# A minibinder against an Actinomadura SET domain protein

The target is a SET domain-containing protein from Actinomadura, possibly one domain of it. The site consists mostly of loops, with some helix and strand.

Target: MREGPSWTGRTRSIGVDMSINGEFLKVTEGRPGGSGIVTSRDFAPGETIMEVTADVELADPSRFTLQVGIGRHIDAGDIRYLNHSCAPNAYFAAADARLVAVRAISAGDEVSIFYPASEWDMAAPFLCECGAGSCVEFVTGARFLQPEVLARYRVNEHVLALAGAEDGAGAEDGGKLPASGDQ

Starting binder: MSANDYYEEGLSEEYLIKKLRKQIKRVKKSGGNDKKLIQMLERIIEFVAKVLDISIEEVLEKVR

Modelled complex:
């Protein structure tokens, strides 16, 4: 029996309060709605919040993965508690392996990203209840979002490439009626 | 992607069916010609079936 003291569901105690790579980010537990990542410093728009690293790359998505390219996923590791928002304050720049502020973030704020900006077709979709007028409501990744919804956000190149490939496959012959959605 | 379980208690059958009917209405308004709306509807049906632990056929019966 191999069990270094966390033999029960204690390995599920991931997400206890702890500092993560980047020094100023902490996973905070016990919040309504679950754990989140909170910053202890301010960030300006465009500023790098942290560099993202991973030990393991996976072929398939799960609720614990972050998509970094076409068919490429990493174990989210330290940032697995990075929550979704339809009005995010950060962006995961997969090509640069960086988490970047997209608007001013104050010390004490929760850091959030728009999951469809990196996730094409999520293994664990959910209903967002943020109540924002621009809320996408059903968060399943970028695959089935309307193009005008995606256009509201900074989106990774792999998402745009996947969207282009899927739309092109269905409309490649030019047989579409002239006015797409403007009848 | 999240270690949090977004399948939260408090998601009632009534609420899920309401969201599903909303998507059905969007598909009907498009004349049934918007592929992304239809594919999203299929995805929502799968989601509701999973959350309620019932078959897709049973979900479809609930919305008639």

All structures and binding effects here are computed, not measured. Each step modifies the best design so far and is compared with it. Replaced residues are the binder's; the partners they touch are the target's.

## The binder's amino terminus and helices

Q: Ser2 touches target Arg63 and Tyr115, Tyr6 meets Asn83 and Phe126, and Met40 rests on Phe138, Thr140 and Phe144. Do S2R, Y6V and M40K sacrifice binding strength?

A: Yes, predicted strength falls sharply, and no reliable pose emerges. Putting lysine's charge against aromatic rings may contribute.

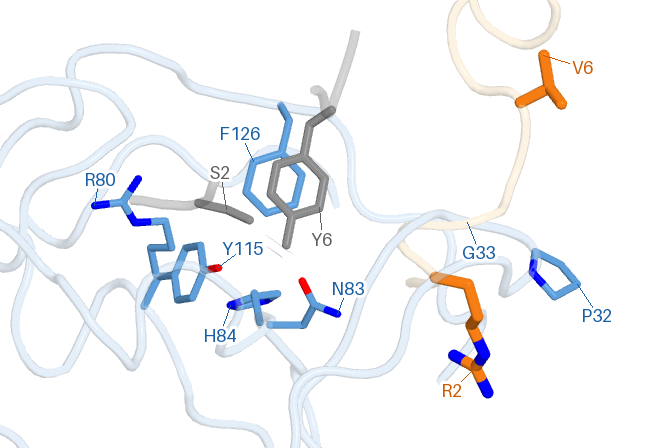
S2R and Y6V near target Asn83, Tyr115 and Phe126, with old side chains gray, new ones orange and target residues blue. Here and below, any dashes link polar atoms that lie close in one sampled model; a bond that most other predictions lack is treated as absent in the text.

Q: Tyr6 hydrogen-bonds to target Asn83, Lys19 pairs with Glu137, and Asp34 grazes Gln146. Is the Y6Q, K19S, D34S variant an improvement?

A: No, it is a predicted step backward, with an uncertain pose. Serine cannot keep Lys19's salt bridge, one possible cost.

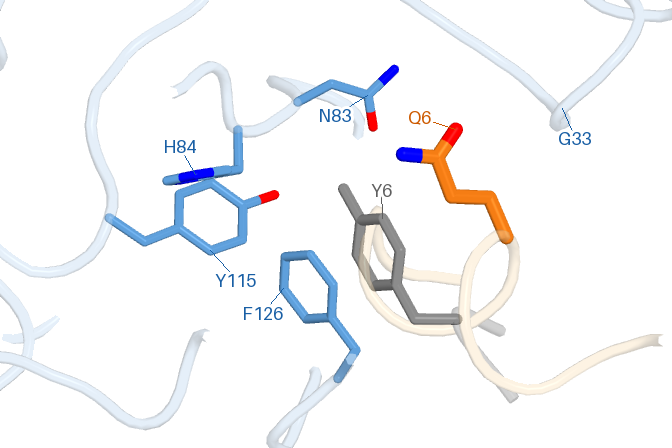
Y6Q near target Asn83 and Phe126.

Q: Ala3 nestles against target Phe64, Arg80 and Tyr81, Tyr6 meets Asn83 and Phe126, and Tyr15 skims Leu127 and Glu129. Do A3W, Y6L and Y15R improve or spoil binding?

A: They tend to spoil modelled binding. Arg15 pairs with Glu129, but Leu6 keeps only Phe126 and the binder shifts, perhaps to accommodate bulky Trp3.

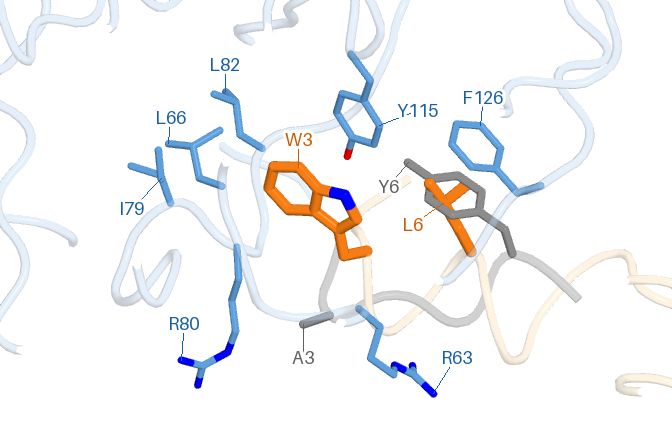
A3W and Y6L near target Arg63, Arg80 and Phe126.

Q: With Tyr6 on target Asn83 and Phe126, Tyr15 near Glu129 and Asp34 near Gln146, would Y6F, Y15R and D34E disrupt binding?

A: Yes, predicted binding suffers despite Arg15 pairing with Glu129. Phe6 moves to Pro32 and Gly33, possibly because it lacks the hydroxyl that could hold Asn83.

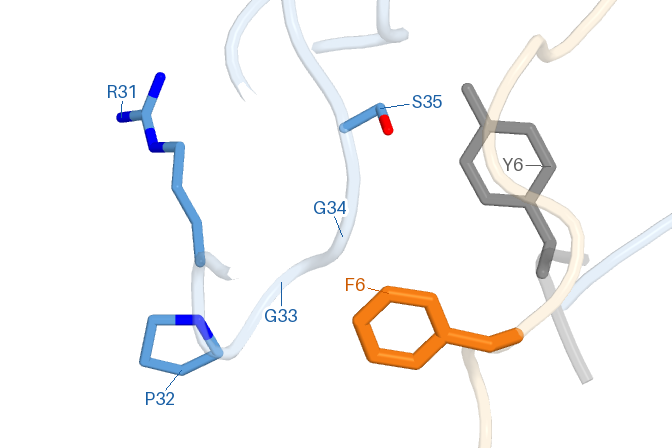
Y6F near target Pro32 and Gly33.

Q: Tyr6 meets target Asn83 and Phe126, Arg26 brushes Gln146, and Lys36 contacts Arg143, Phe144 and Asp167. Are Y6F, R26G and K36E neutral together?

A: No, they are predicted to be very detrimental, leaving no dependable pose. Glu36 could repel Asp167, and glycine may loosen helix 2.

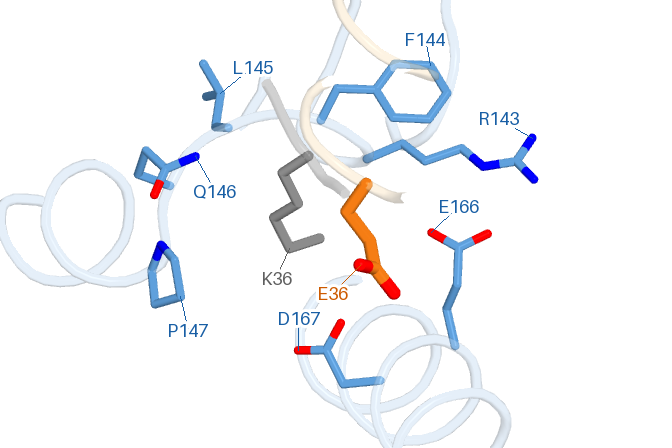
K36E near target Arg143, Glu166 and Asp167.

Q: Ser2 touches target Arg63 and Tyr115, Asp34 grazes Gln146, and Met40 covers Phe138, Thr140 and Phe144. Do S2Y, D34S and M40G sacrifice strength?

A: No, computed strength is preserved, though the variant is not adopted. The pose shifts, Tyr2 lies on Tyr115, and Gly40 hardly reaches Phe144. Methionine's bulk seems dispensable in this combination.

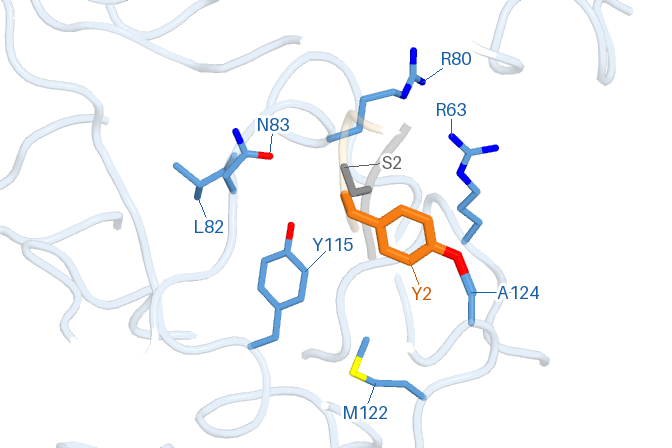
S2Y near target Arg63 and Tyr115.

Q: Asp5 scarcely reaches target Arg63, while Tyr6 meets Asn83 and Phe126. Is the D5Y, Y6E variant an improvement?

A: Yes, a predicted improvement, and both replacements carry forward. Tyr5 lies against Tyr115 and Phe126, and Glu6 forms a salt bridge with Arg63. Swapping the order of acid and ring probably gives each a suitable partner.

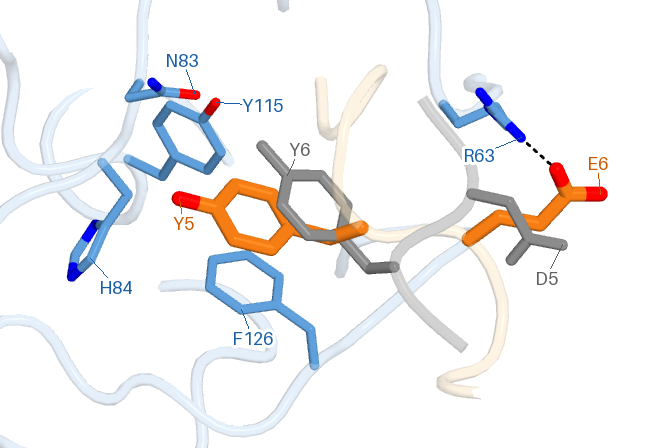
D5Y and Y6E near target Arg63, Tyr115 and Phe126.

## Helix 3 and the start of helix 1

Q: Asp34 now hydrogen-bonds to target Gln146, Glu42 has no steady partner, and Arg43 pairs with Asp121 amid Met122, Pro125, Phe138, Thr140 and Phe144. Do D34Y, E42L and R43Y help or spoil binding?

A: They badly spoil predicted binding, and the pose becomes uncertain. Tyrosine cannot supply Arg43's charge, a likely factor.

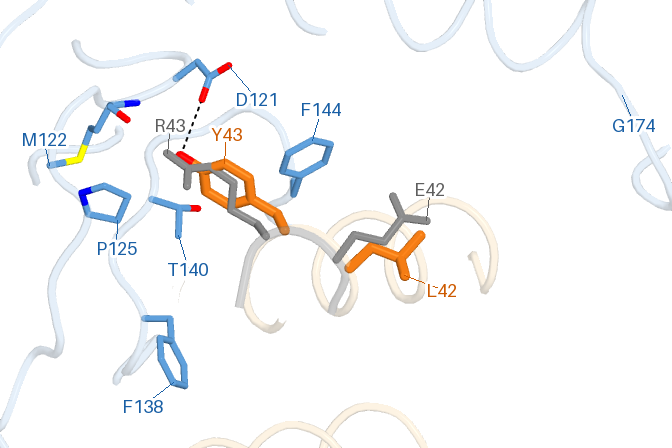
R43Y and E42L with target Asp121, Pro125 and Phe144.

Q: Asn4 hydrogen-bonds to target Ser35 and Asn83, Glu8 bonds to Leu127's backbone, and Leu37 touches Gln146. Would N4Q, E8Q and L37D disrupt binding?

A: No, they enhance modelled binding, and all three are kept. Gln4 reaches Phe126, Gln8 retains the backbone bond while lying against Phe126 and Leu127, and Asp37 hydrogen-bonds to Gln146. Closer packing and a polar partner for Gln146 may both help.

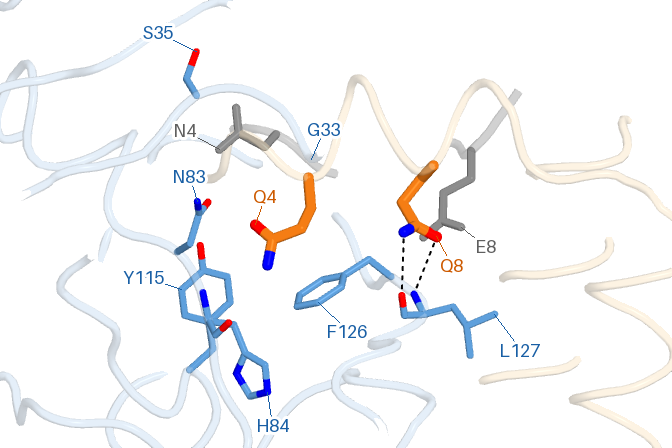
N4Q and E8Q near target Asn83, Phe126 and Leu127.

Q: Ser2 now shares a backbone hydrogen bond with target Arg80, and Ala3 touches Ser35. Are S2P and A3T neutral?

A: No, they are predicted to be detrimental. Thr3 bonds to Ser35 and Asn83, while Pro2 trades the Arg80 bond for contact with Phe64. These contacts do not clearly explain the decline.

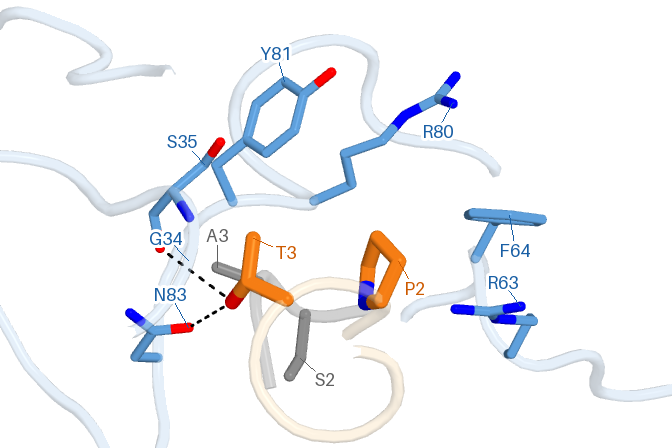
S2P and A3T near target Ser35, Phe64 and Asn83.

Q: Tyr5 now leans on target Arg63, Asp34 bonds to Gln146, and Lys36 engages Arg143, Gln146 and Glu166. Do Y5W, D34E and K36R sacrifice strength?

A: Yes, computed strength drops. Arg36 switches to Leu145 and Asp167, while Trp5 and Glu34 find no steady partners, suggesting that the larger side chains fit poorly.

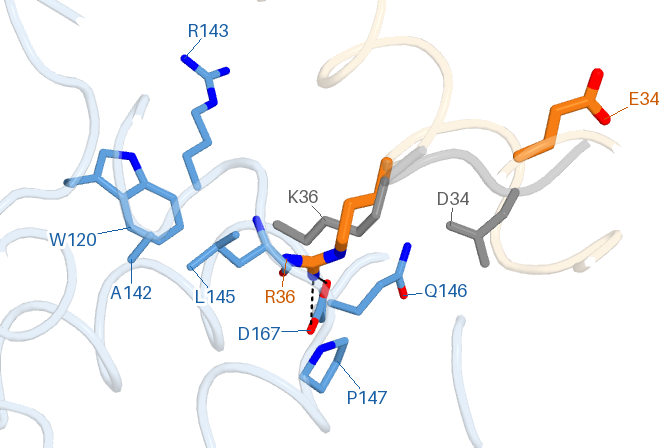
K36R and D34E near target Leu145, Gln146 and Asp167.

## Around target Phe126 and Phe138

Q: Tyr7 skims target Glu129, Gln8 holds Phe126 and Leu127, and Arg43 spans Asp121, Met122, Pro125, Thr140 and Phe144. Is the Y7E, Q8S, R43K variant an improvement?

A: No, it is a predicted setback. Lys43 keeps the salt bridge but loses Pro125 and the Met122 backbone bond, and Ser8 packs less widely. Charge alone may not substitute for arginine's branched tip.

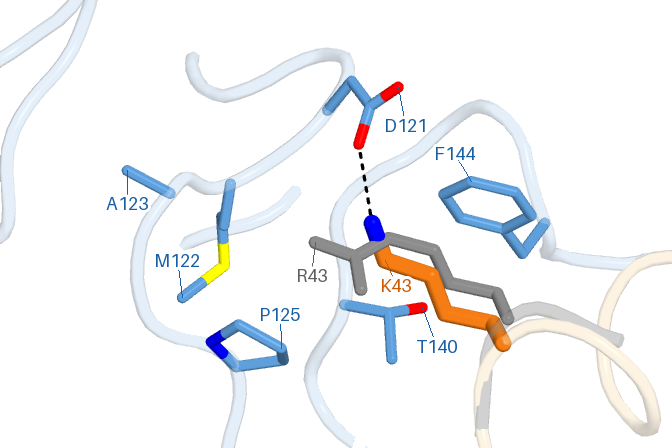
R43K near target Asp121, Met122 and Pro125.

Q: Tyr5 touches target Arg63, and Gln23 bonds to Glu137 while resting on Phe138. Do Y5I and Q23Y improve or spoil binding?

A: They severely spoil predicted binding. Ile5 keeps Arg63 and adds Ala124 and Phe126, but Tyr23 loses both partners, making it the likelier cause.

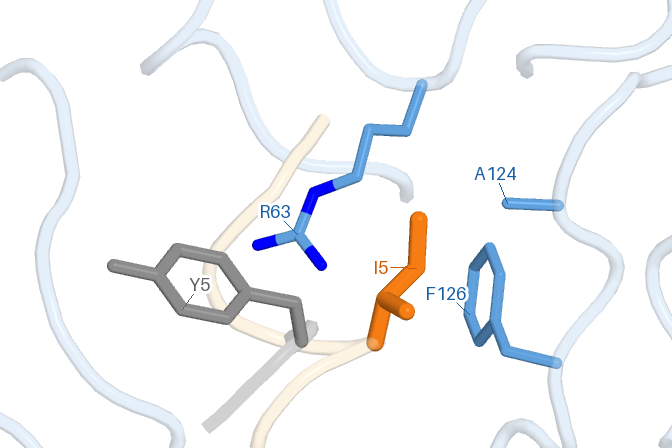
Y5I near target Arg63, Ala124 and Phe126.

Q: Leu20 grazes target Phe138, Arg43 pairs with Asp121, and Phe47 covers Pro125, Phe126 and Phe138. Would L20M, R43D and F47L disrupt binding?

A: Yes, modelled binding is heavily disrupted, with no trustworthy pose. Asp43 probably repels Asp121, and leucine offers less nonpolar surface.

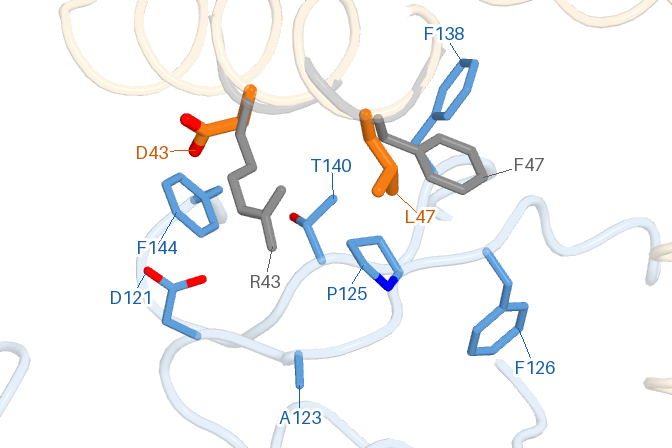
R43D and F47L near target Asp121, Pro125 and Phe138.

## The edges of the site

Q: Tyr15 lies on target Leu127 and bonds to Glu129, Lys36 engages Arg143 and Glu166, and Asp37 bonds to Gln146. Are Y15F, K36Y and D37S neutral?

A: No, the predicted loss is large. Phe15 keeps only Leu127, Tyr36 rests along Leu145 to Pro147, and Ser37 disengages. Packing apparently cannot make up for the lost polar bonds.

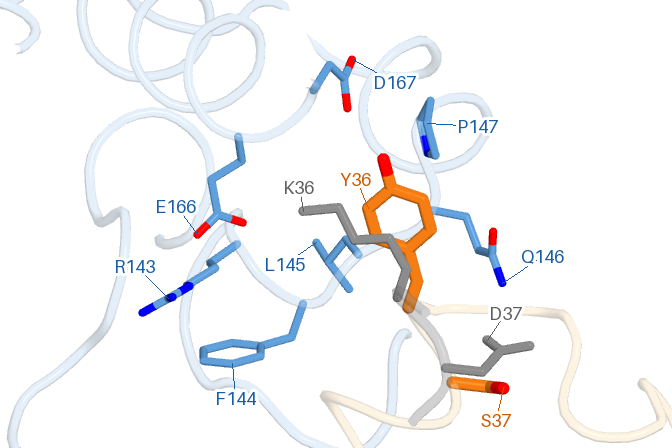
K36Y and D37S near target Leu145, Gln146 and Glu166.

Q: Ser2 bonds to target Arg80's backbone, and Ile44 touches Phe138. Do S2P and I44M sacrifice strength?

A: No, predicted strength holds, though neither is kept. Pro2 settles against Phe64, Arg80 and Tyr81, and Met44 stays on Phe138. Proline thus seems tolerable, casting suspicion on A3T in the earlier pairing.

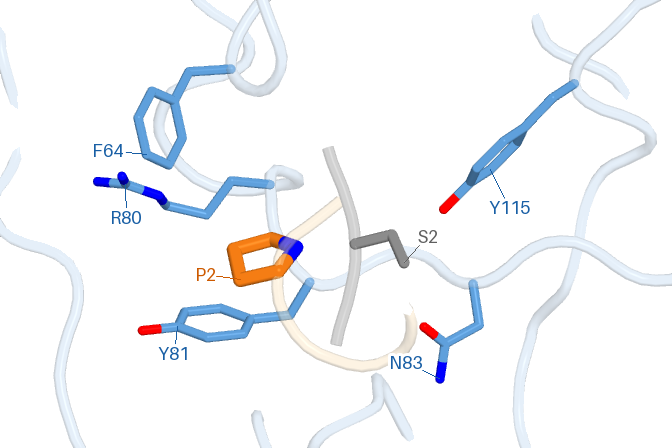
S2P near target Phe64, Arg80 and Tyr81.

Q: Tyr5 touches target Arg63, Gln8 holds Phe126 and Leu127, and Gln23 meets Glu137 and Phe138. Is the Y5E, Q8L, Q23Y variant an improvement?

A: No, it is a large predicted step backward. The pose shifts, Glu5 and Leu8 disengage, and Tyr23 only brushes Val136 and Glu137. Losing both glutamines' hydrogen bonds may unseat the binder.

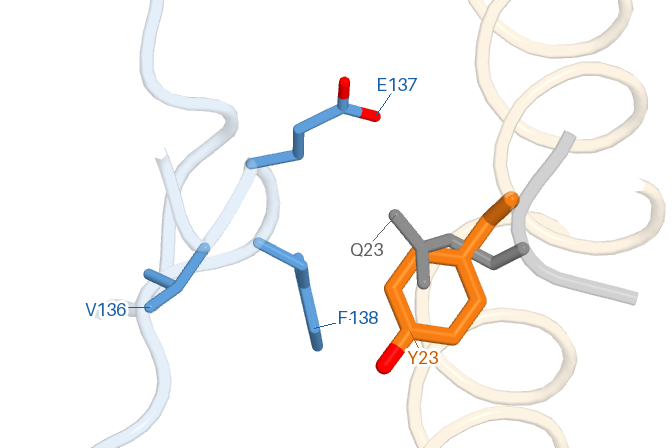
Q23Y near target Val136, Glu137 and Phe138.

Q: Tyr7 skims target Glu129, Tyr15 holds Leu127 and Glu129, and Lys36 engages Arg143, Gln146 and Glu166. Do Y7K, Y15W and K36M help or spoil binding?

A: They greatly spoil predicted binding, leaving the pose unresolved. Methionine lacks the charge to pair with Glu166, and tryptophan lacks Tyr15's hydroxyl; either could matter.

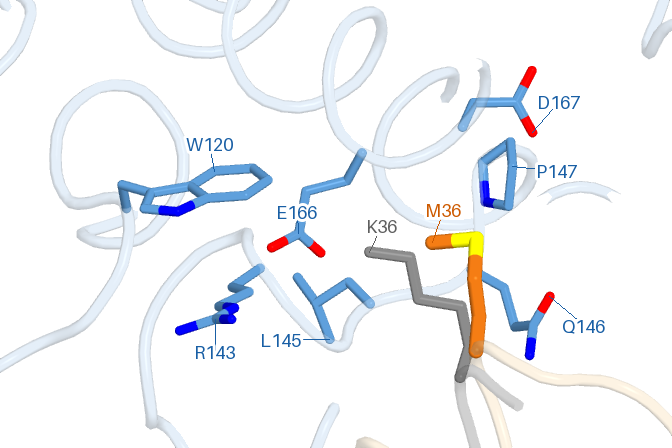
K36M near target Arg143, Gln146 and Glu166.

## The whole interface

The best design carries N4Q, D5Y, Y6E, E8Q and L37D. It has a confidently modelled interface and is predicted to bind far better than the start.

Final binder: MSAQYEYQEGLSEEYLIKKLRKQIKRVKKSGGNDKKDIQMLERIIEFVAKVLDISIEEVLEKVR

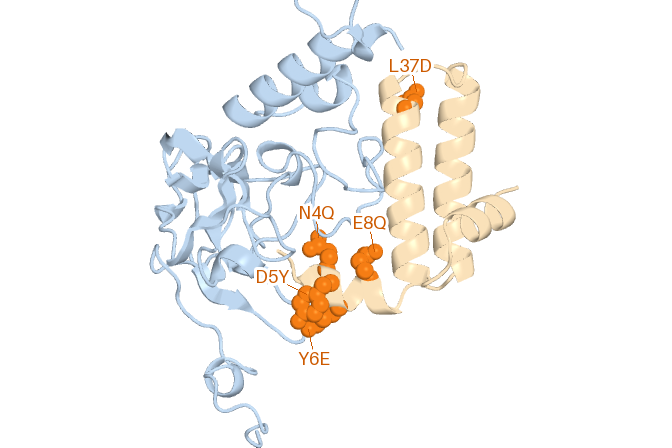
The final complex, with target pale blue, binder pale orange and changed side chains as orange spheres.

The predictions favor nonpolar packing ringed by polar partners. Binder Phe47 and a hydrophobic residue at 44 cover target Phe138, while Gln4 and Gln8 lie against Phe126. Binder Arg43 pairs with target Asp121, Lys19 and Lys22 with Glu137, and Lys36 with Glu166. Hydrogen bonds join binder Gln8 to target Leu127's backbone, Tyr15 to Glu129, Gln23 to Glu137, and Asp34 and Asp37 to Gln146. Tyr5 with Glu6 is favored, although Glu6's salt bridge does not persist in the final model.

Binder position 2 appears tolerant. The predictions argue against acids at 36 or 43, tyrosine at 23, lysine at 40 and bulk at 3, though each was tried only alongside other replacements.